# A nanobody against a GGDEF domain, mutation by mutation

The nanobody covers a patch where a helix runs beside the acidic GGDEF motif and a neighboring loop. The target is a GGDEF domain-containing protein from a Chloroflexota bacterium.

Target sequence: MHKLPSDADVARAIGETTIRGEERRDHTARSVRDALAERLGVDPRQLGGLSAEIATRALANLNLTLERLRQLEEEAAVDELTGVYRRGHGMMILTREVRRAFRSPDERLIVAFIDVDGLKWFNDTAGHAEGDRLLKDLTTSMTKRLRSHDIVFRYGGDEFVCILPGANLEGAAPIFAAVAESFSEGGEDRRFSVGLAELREGDTPEGLVARADTALYEARARAGHRRRESNRVQA

Starting nanobody: EVQLVESGGGLVQTGDSLRLSCAASGSLSGINYMAWFRQAPGKQRELVARVYGASNTIYADFAKVRFTISRDTAKQTVYLQMSSLRPEDTAVYYCAVKIDSQFYWGQGTQVTVSS

Structure prediction before any mutation:
Amino acid sequence: MHKLPSDADVARAIGETTIRGEERRDHTARSVRDALAERLGVDPRQLGGLSAEIATRALANLNLTLERLRQLEEEAAVDELTGVYRRGHGMMILTREVRRAFRSPDERLIVAFIDVDGLKWFNDTAGHAEGDRLLKDLTTSMTKRLRSHDIVFRYGGDEFVCILPGANLEGAAPIFAAVAESFSEGGEDRRFSVGLAELREGDTPEGLVARADTALYEARARAGHRRRESNRVQA
Amino acid sequence: EVQLVESGGGLVQTGDSLRLSCAASGSLSGINYMAWFRQAPGKQRELVARVYGASNTIYADFAKVRFTISRDTAKQTVYLQMSSLRPEDTAVYYCAVKIDSQFYWGQGTQVTVSS
């Protein structure tokens, strides 16, 4: 039995006889390693020890895993009940819009914080199915009146945030008046409260939402005075 | 009927920490929104922080680094841990809950931060 040739001997023999085959395999393996390295964020030369088979399998599994993560992120980006974005995705969009607006001093941005009136009472008296329908009807009313580049997302159980790029307070207020009119068509008890905040220098996305939430409190206090809602305080 | 009792305010020096507490009592089922607001002399009442449910928080920008809101759902108690206090934090701090879009308020607790 002959002893096996060295790796150098094998490479030399393969190079002469199977140059086309080895070059194809080497080119293919280099291409797969380059793609894998790009996905991993490493230098392709760090992967030089991987066989073409292992690199191909690793790349395929990595791509499948990334696609599944993308699908799960999309499924988690949307609130199942209402179809609007969830808080996390909505806040990511808001962060991008705030950055965009700061790049141009003339760019305006409005955030609206929205709270459904009486959702707990509806759930307690008419059941959670009716409360769920109330939320769906509100978001439908908002989607019908907002522009295609306006964004709605669910911030809490009965809380929604709207992002209105390019809007100012004078332009935003009539939009929510129209939403309120559409929503009220479902019944006299279909109401919501809205607080508006316009982006200003120094705001963070969360801080802008906080200012809209503060405006909601102020708007609610004014509405409470007109409606004599002191009985809610005593209850 | 919901009643709110704040505690933990007082006079402190710049750089000190202070922990505010607010206990909610009464007809409490379904309280999801608990918050701290503050009002300095001559200013409008403003949100400091709020928690919705167990951990869904919003902070005002001035509070985000230095203050922490937390909640004990079993006791229906909300806390505000304030650190690195500054004279501009001097205000009456109000506990609030929101039920059916209505705000219910405590009496407030004074926080005074001396130079």

All structures and binding outcomes here are computed, and none has been checked by experiment. Residues are numbered sequentially along each chain, without an antibody numbering scheme. Mutations are always in the nanobody, and each variant is compared with the parent sequence, the best design up to that point.

## D100L

In CDR3, D100 rests on target G118 and hydrogen-bonds to the backbone of K120 and W121. Leucine here is predicted to destabilize the complex, and no reliable binding mode emerges. A carboxylate can accept hydrogen bonds from backbone amides, which leucine's side chain cannot, and that probably explains the loss.

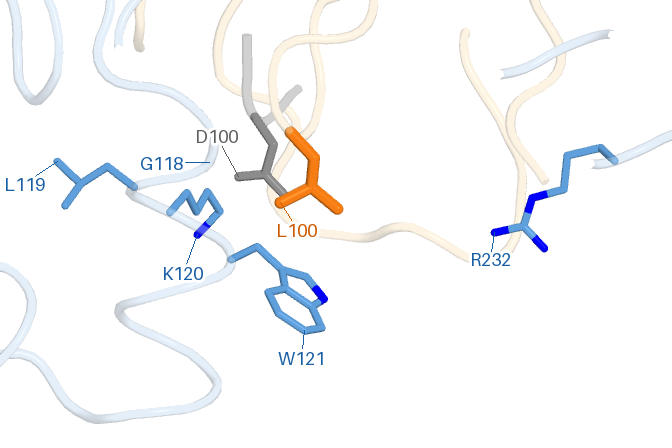
D100L near target G118, K120 and W121, with the old side chain gray, the new one orange and target residues blue. Here and below, any dashes link polar atoms that lie close in one sampled model; the text counts only contacts that most of the models share.

## S27T and S101D

S27 in CDR1 has no lasting target contact, whereas S101 in CDR3 hydrogen-bonds to target D115, D117 and the V116 backbone, and through its own backbone to R220. Predicted binding is reduced, and the nanobody's placement becomes uncertain. An aspartate between two target aspartates is the natural suspect, though S27T may contribute.

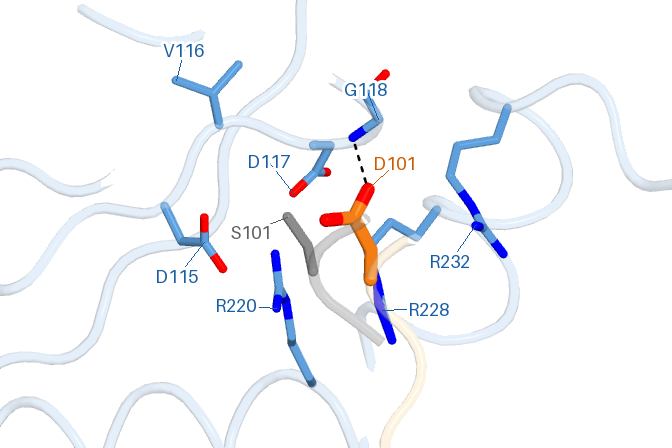
S101D with target D115, V116, D117 and R220.

## I58L and Y59H

In CDR2, I58 lies against target F113, Y155 and A210, and the backbone of Y59 hydrogen-bonds to E206. The pair is predicted to stabilize the complex, so both mutations enter the parent sequence.

L58 keeps Y155 and A210 and trades F113 for E206 and V209. H59 only grazes the target, and nanobody R50 now sits near the like-charged target R87. Leucine may fit the helix better, but the two mutations cannot be credited separately.

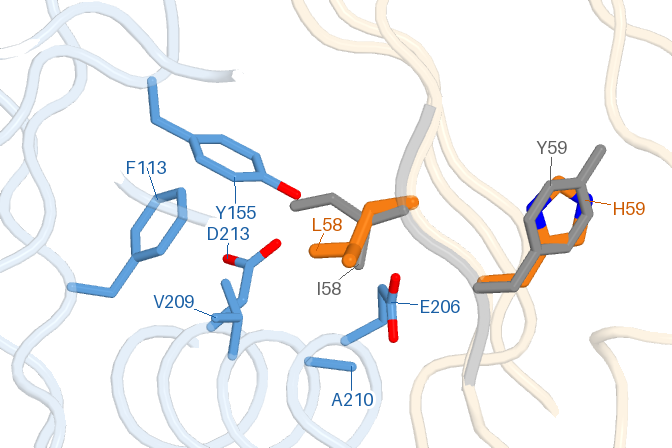
I58L and Y59H with target F113, Y155, E206, V209 and A210.

## Y52R and F103V

Y52 in CDR2 lies over the target motif at G156, G157 and E159 and hydrogen-bonds to D158. F103 in CDR3 leans on target Y217. With both replaced, predicted binding is sharply reduced, leaving no trustworthy pose. Arginine might seem suited to an acidic motif, but each mutation removes a ring that probably supplies close packing.

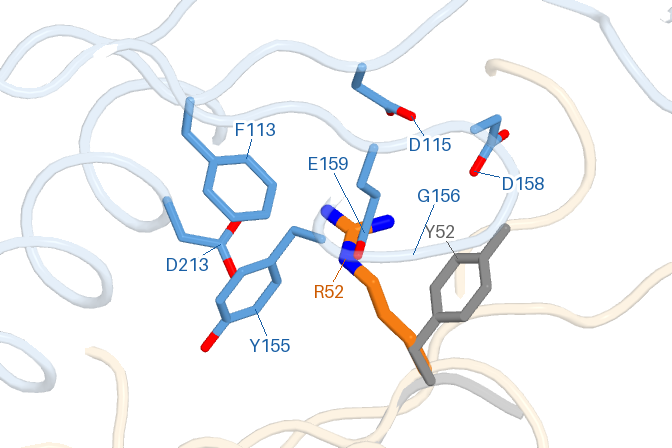
Y52R overlaid on the parent pose, with target G156, D158 and E159.

## R50S and S101K

R50 in CDR2 contacts target Y155 and forms a salt bridge with E159, while S101 hydrogen-bonds to D115 and D117. This variant is predicted to destabilize the complex severely, and its orientation is unresolved. Serine cannot replace the salt bridge, and lysine may be too long for position 101 despite its complementary charge.

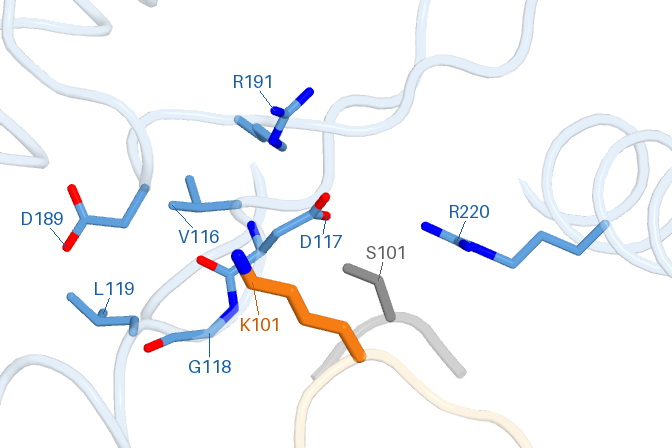
S101K overlaid on the parent pose, with target V116, D117 and R220.

## L58Q and D100R

L58 nestles among target Y155, E206, V209 and A210, and D100 in this parent sequence simply rests on G118. Predicted binding falls steeply, with no dependable model of the complex. Glutamine brings a polar amide to a largely nonpolar site, and arginine reverses the charge near target K120. Either could be responsible.

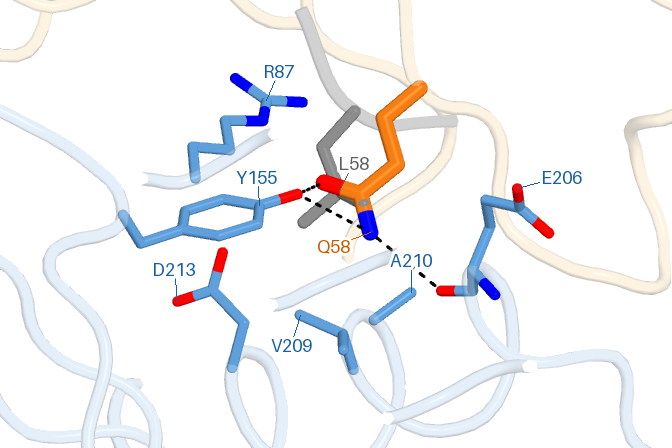
L58Q with target Y155, E206, V209 and A210.

## F103L

The ring of F103 sits against target Y217. Changing it alone to leucine is predicted to destabilize the complex greatly, and the nanobody finds no clear position. Hydrophobicity is apparently not enough here: Y217 seems to need a broad, flat partner.

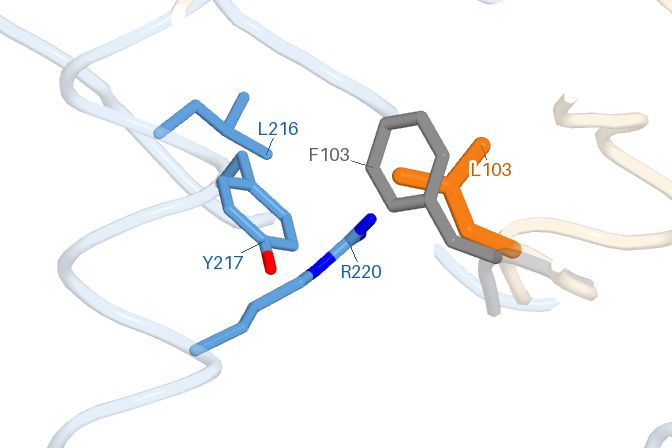
F103L with target L216, Y217 and R220.

## N56R and D100F

N56 in CDR2 hydrogen-bonds to target R87 and the Y155 backbone, and D100 touches G118. The result is a large reduction in predicted binding, without a credible pose. Arginine would face another positive charge in R87, while phenylalanine, like leucine earlier, offers the target loop no polar group. The pair does not reveal which matters more.

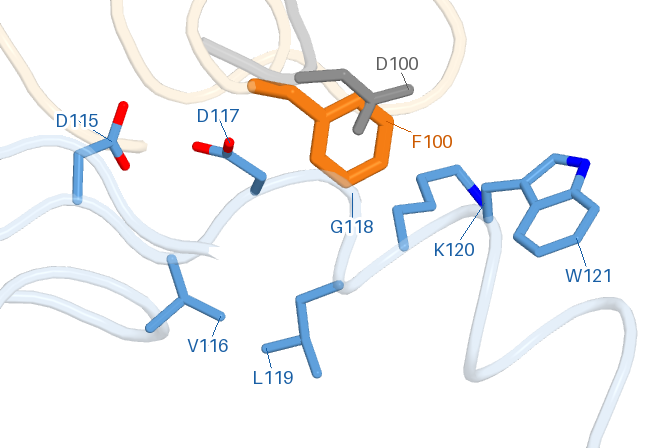
D100F overlaid on the parent pose, with target G118, L119, K120 and W121.

## R50I and Y52L

R50 pairs with target E159, and Y52 covers the motif glycines and hydrogen-bonds to D158. Making both aliphatic leaves predicted binding much reduced and the interface undefined. The likely cost is that the motif's carboxylates lose polar partners, although neither mutation is isolated.

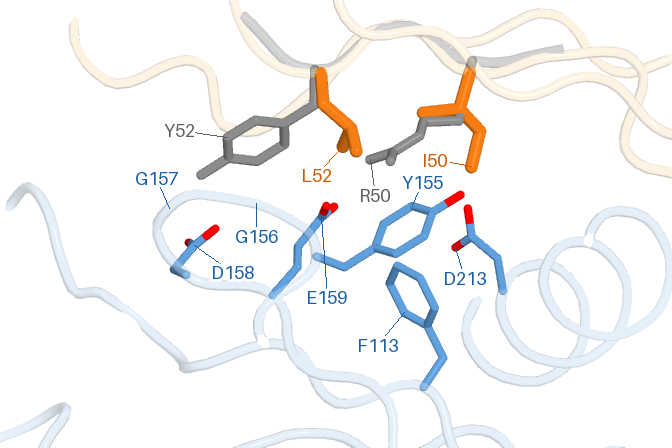
R50I and Y52L overlaid on the parent pose, with target Y155, G156, G157, D158 and E159.

## D100N and S101D

D100 lies on target G118, and S101 hydrogen-bonds to D115 and D117. Moving the negative charge along by one residue is predicted to destabilize the complex strongly, and no convincing arrangement is found. The loop's net charge is the same, so placement probably matters, with D101 again facing target aspartates.

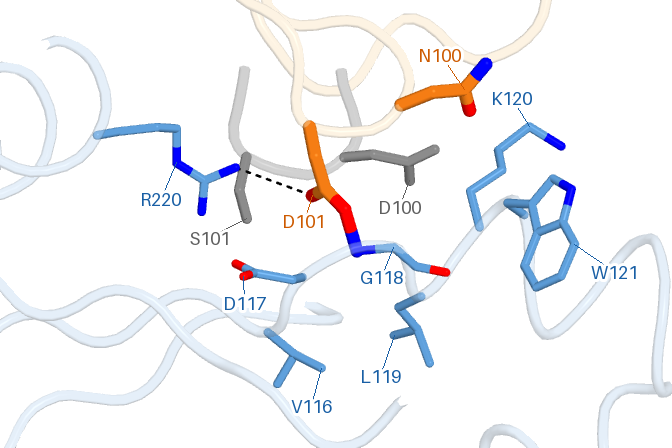
D100N and S101D with target D117, G118, K120 and R220.

## F103Y

This mutation adds a hydroxyl to the ring that contacts target Y217. Predicted binding is greatly improved, and Y103 joins the parent sequence.

The tyrosine keeps Y217 and also lies against R220, while nanobody R50 is no longer close to target R87. Given the leucine result, the site appears to favor an aromatic ring, and tyrosine's extra reach may help. No hydrogen bond from the hydroxyl is evident.

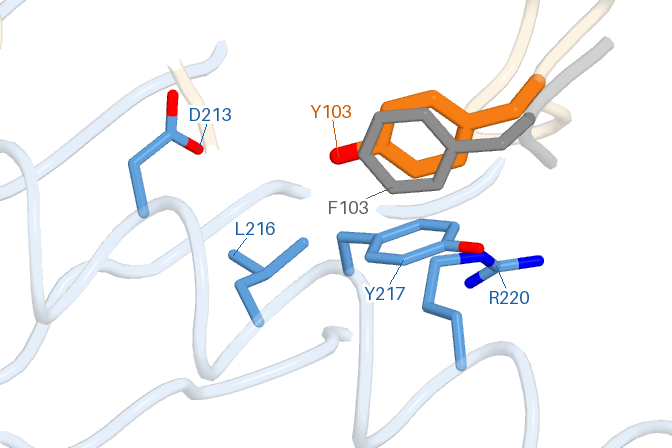
F103Y with target D213, L216, Y217 and R220.

## H59D and S101R

H59 brushes target E206, G207 and A210, and S101 hydrogen-bonds to D115, D117 and the V116 backbone. Together these mutations are predicted to destabilize the complex heavily, and the pose is uncertain. D59 could be repelled by E206, and arginine may crowd the serine's site. Both charges have now fared poorly at position 101, though always alongside another mutation.

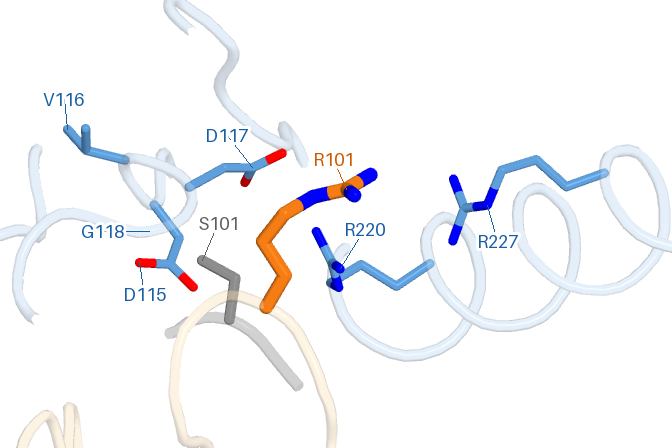
S101R overlaid on the parent pose, with target D115, V116, D117 and R220.

## L58V

L58 spans target Y155 and the helix residues E206, V209 and A210. With valine, predicted binding is drastically reduced and no pose can be trusted. The earlier isoleucine was also branched at the beta carbon and was tolerated, so valine's shorter reach is the more likely problem.

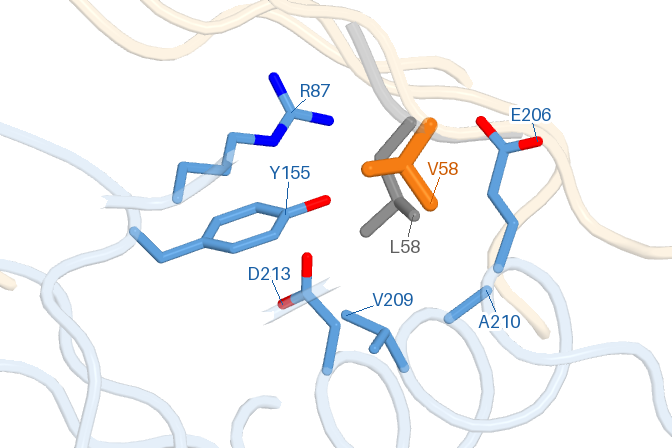
L58V with target Y155, E206, V209 and A210.

## I31L and Q102E

I31 in CDR1 makes no consistent target contact, and Q102 in CDR3 hydrogen-bonds to target R220. Predicted binding is improved, and both mutations are kept.

E102 forms a salt bridge with R220, while L31 still has no steady partner. Elsewhere, nanobody R50 is again near target R87, and nanobody D61 loses its hydrogen bond to the G207 backbone. The new charge pair is the plausible source of the gain, but an indirect effect of L31 cannot be excluded.

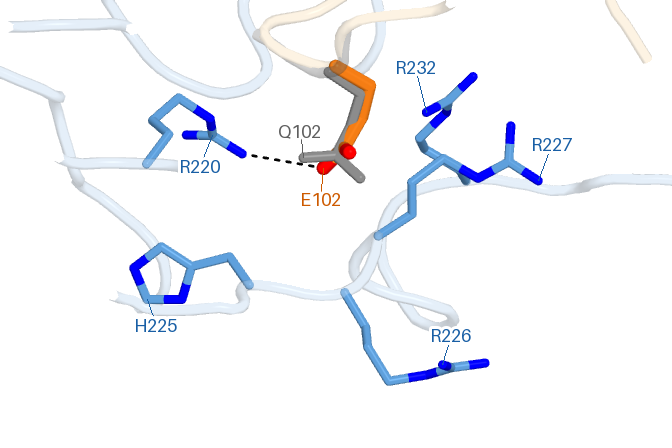
Q102E with target R220, H225, R226 and R227.

## R50F

R50 contacts target Y155 and bridges to E159, but also lies close to the positive R87. Phenylalanine is predicted to destabilize the complex substantially, with no well-defined binding mode. As this mutation is made alone, it suggests that the salt bridge outweighs any repulsion from R87, consistent with the serine and isoleucine variants.

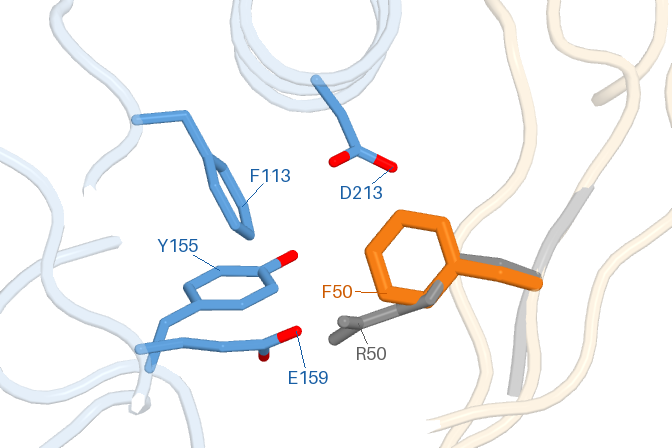
R50F overlaid on the parent pose, with target F113, Y155, E159 and D213.

## The resulting design

The best design carries I31L, I58L, Y59H, Q102E and F103Y. Its predicted binding is much improved over the start, and its interface is modelled with confidence.

Final nanobody: EVQLVESGGGLVQTGDSLRLSCAASGSLSGLNYMAWFRQAPGKQRELVARVYGASNTLHADFAKVRFTISRDTAKQTVYLQMSSLRPEDTAVYYCAVKIDSEYYWGQGTQVTVSS

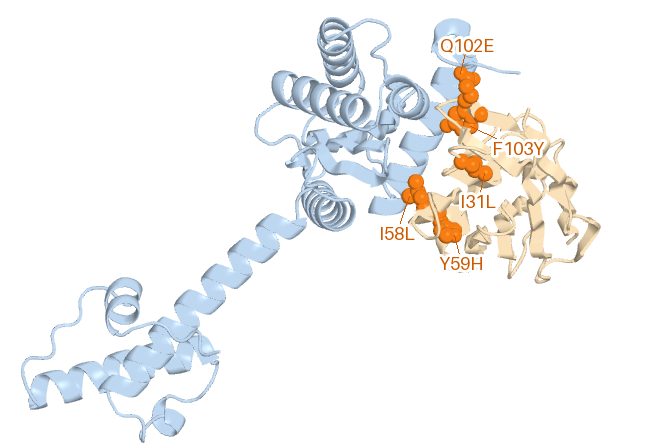
The whole final complex, with the target pale blue, the nanobody pale orange and side chains that differ from the start as orange spheres.

## What this target wants from a binder

Along the target helix, the predictions favor an aromatic residue at nanobody position 103, with tyrosine best at covering Y217 and R220. They also favor a leucine-sized hydrophobe at 58 and probably a glutamate at 102, facing R220. Framework residues F37, R45 and W105 surround target Y217, Y33 and L47 meet D213, and K64 pairs with E206, but these positions remain untested.

At the acidic motif and nearby loop, the models favor polar partners: arginine at 50 for target E159, and aspartate at 100 for the backbone from G118 to K120. Nanobody Y52, N56 and S101 also look worth keeping, although each is only ever mutated as part of a pair.

The predictions argue against hydrophobic replacements at 50 and 100, a shorter side chain at 58 and an aliphatic one at 103. More tentatively, they disfavor either charge at 101, where a small hydroxyl seems to suit the target better.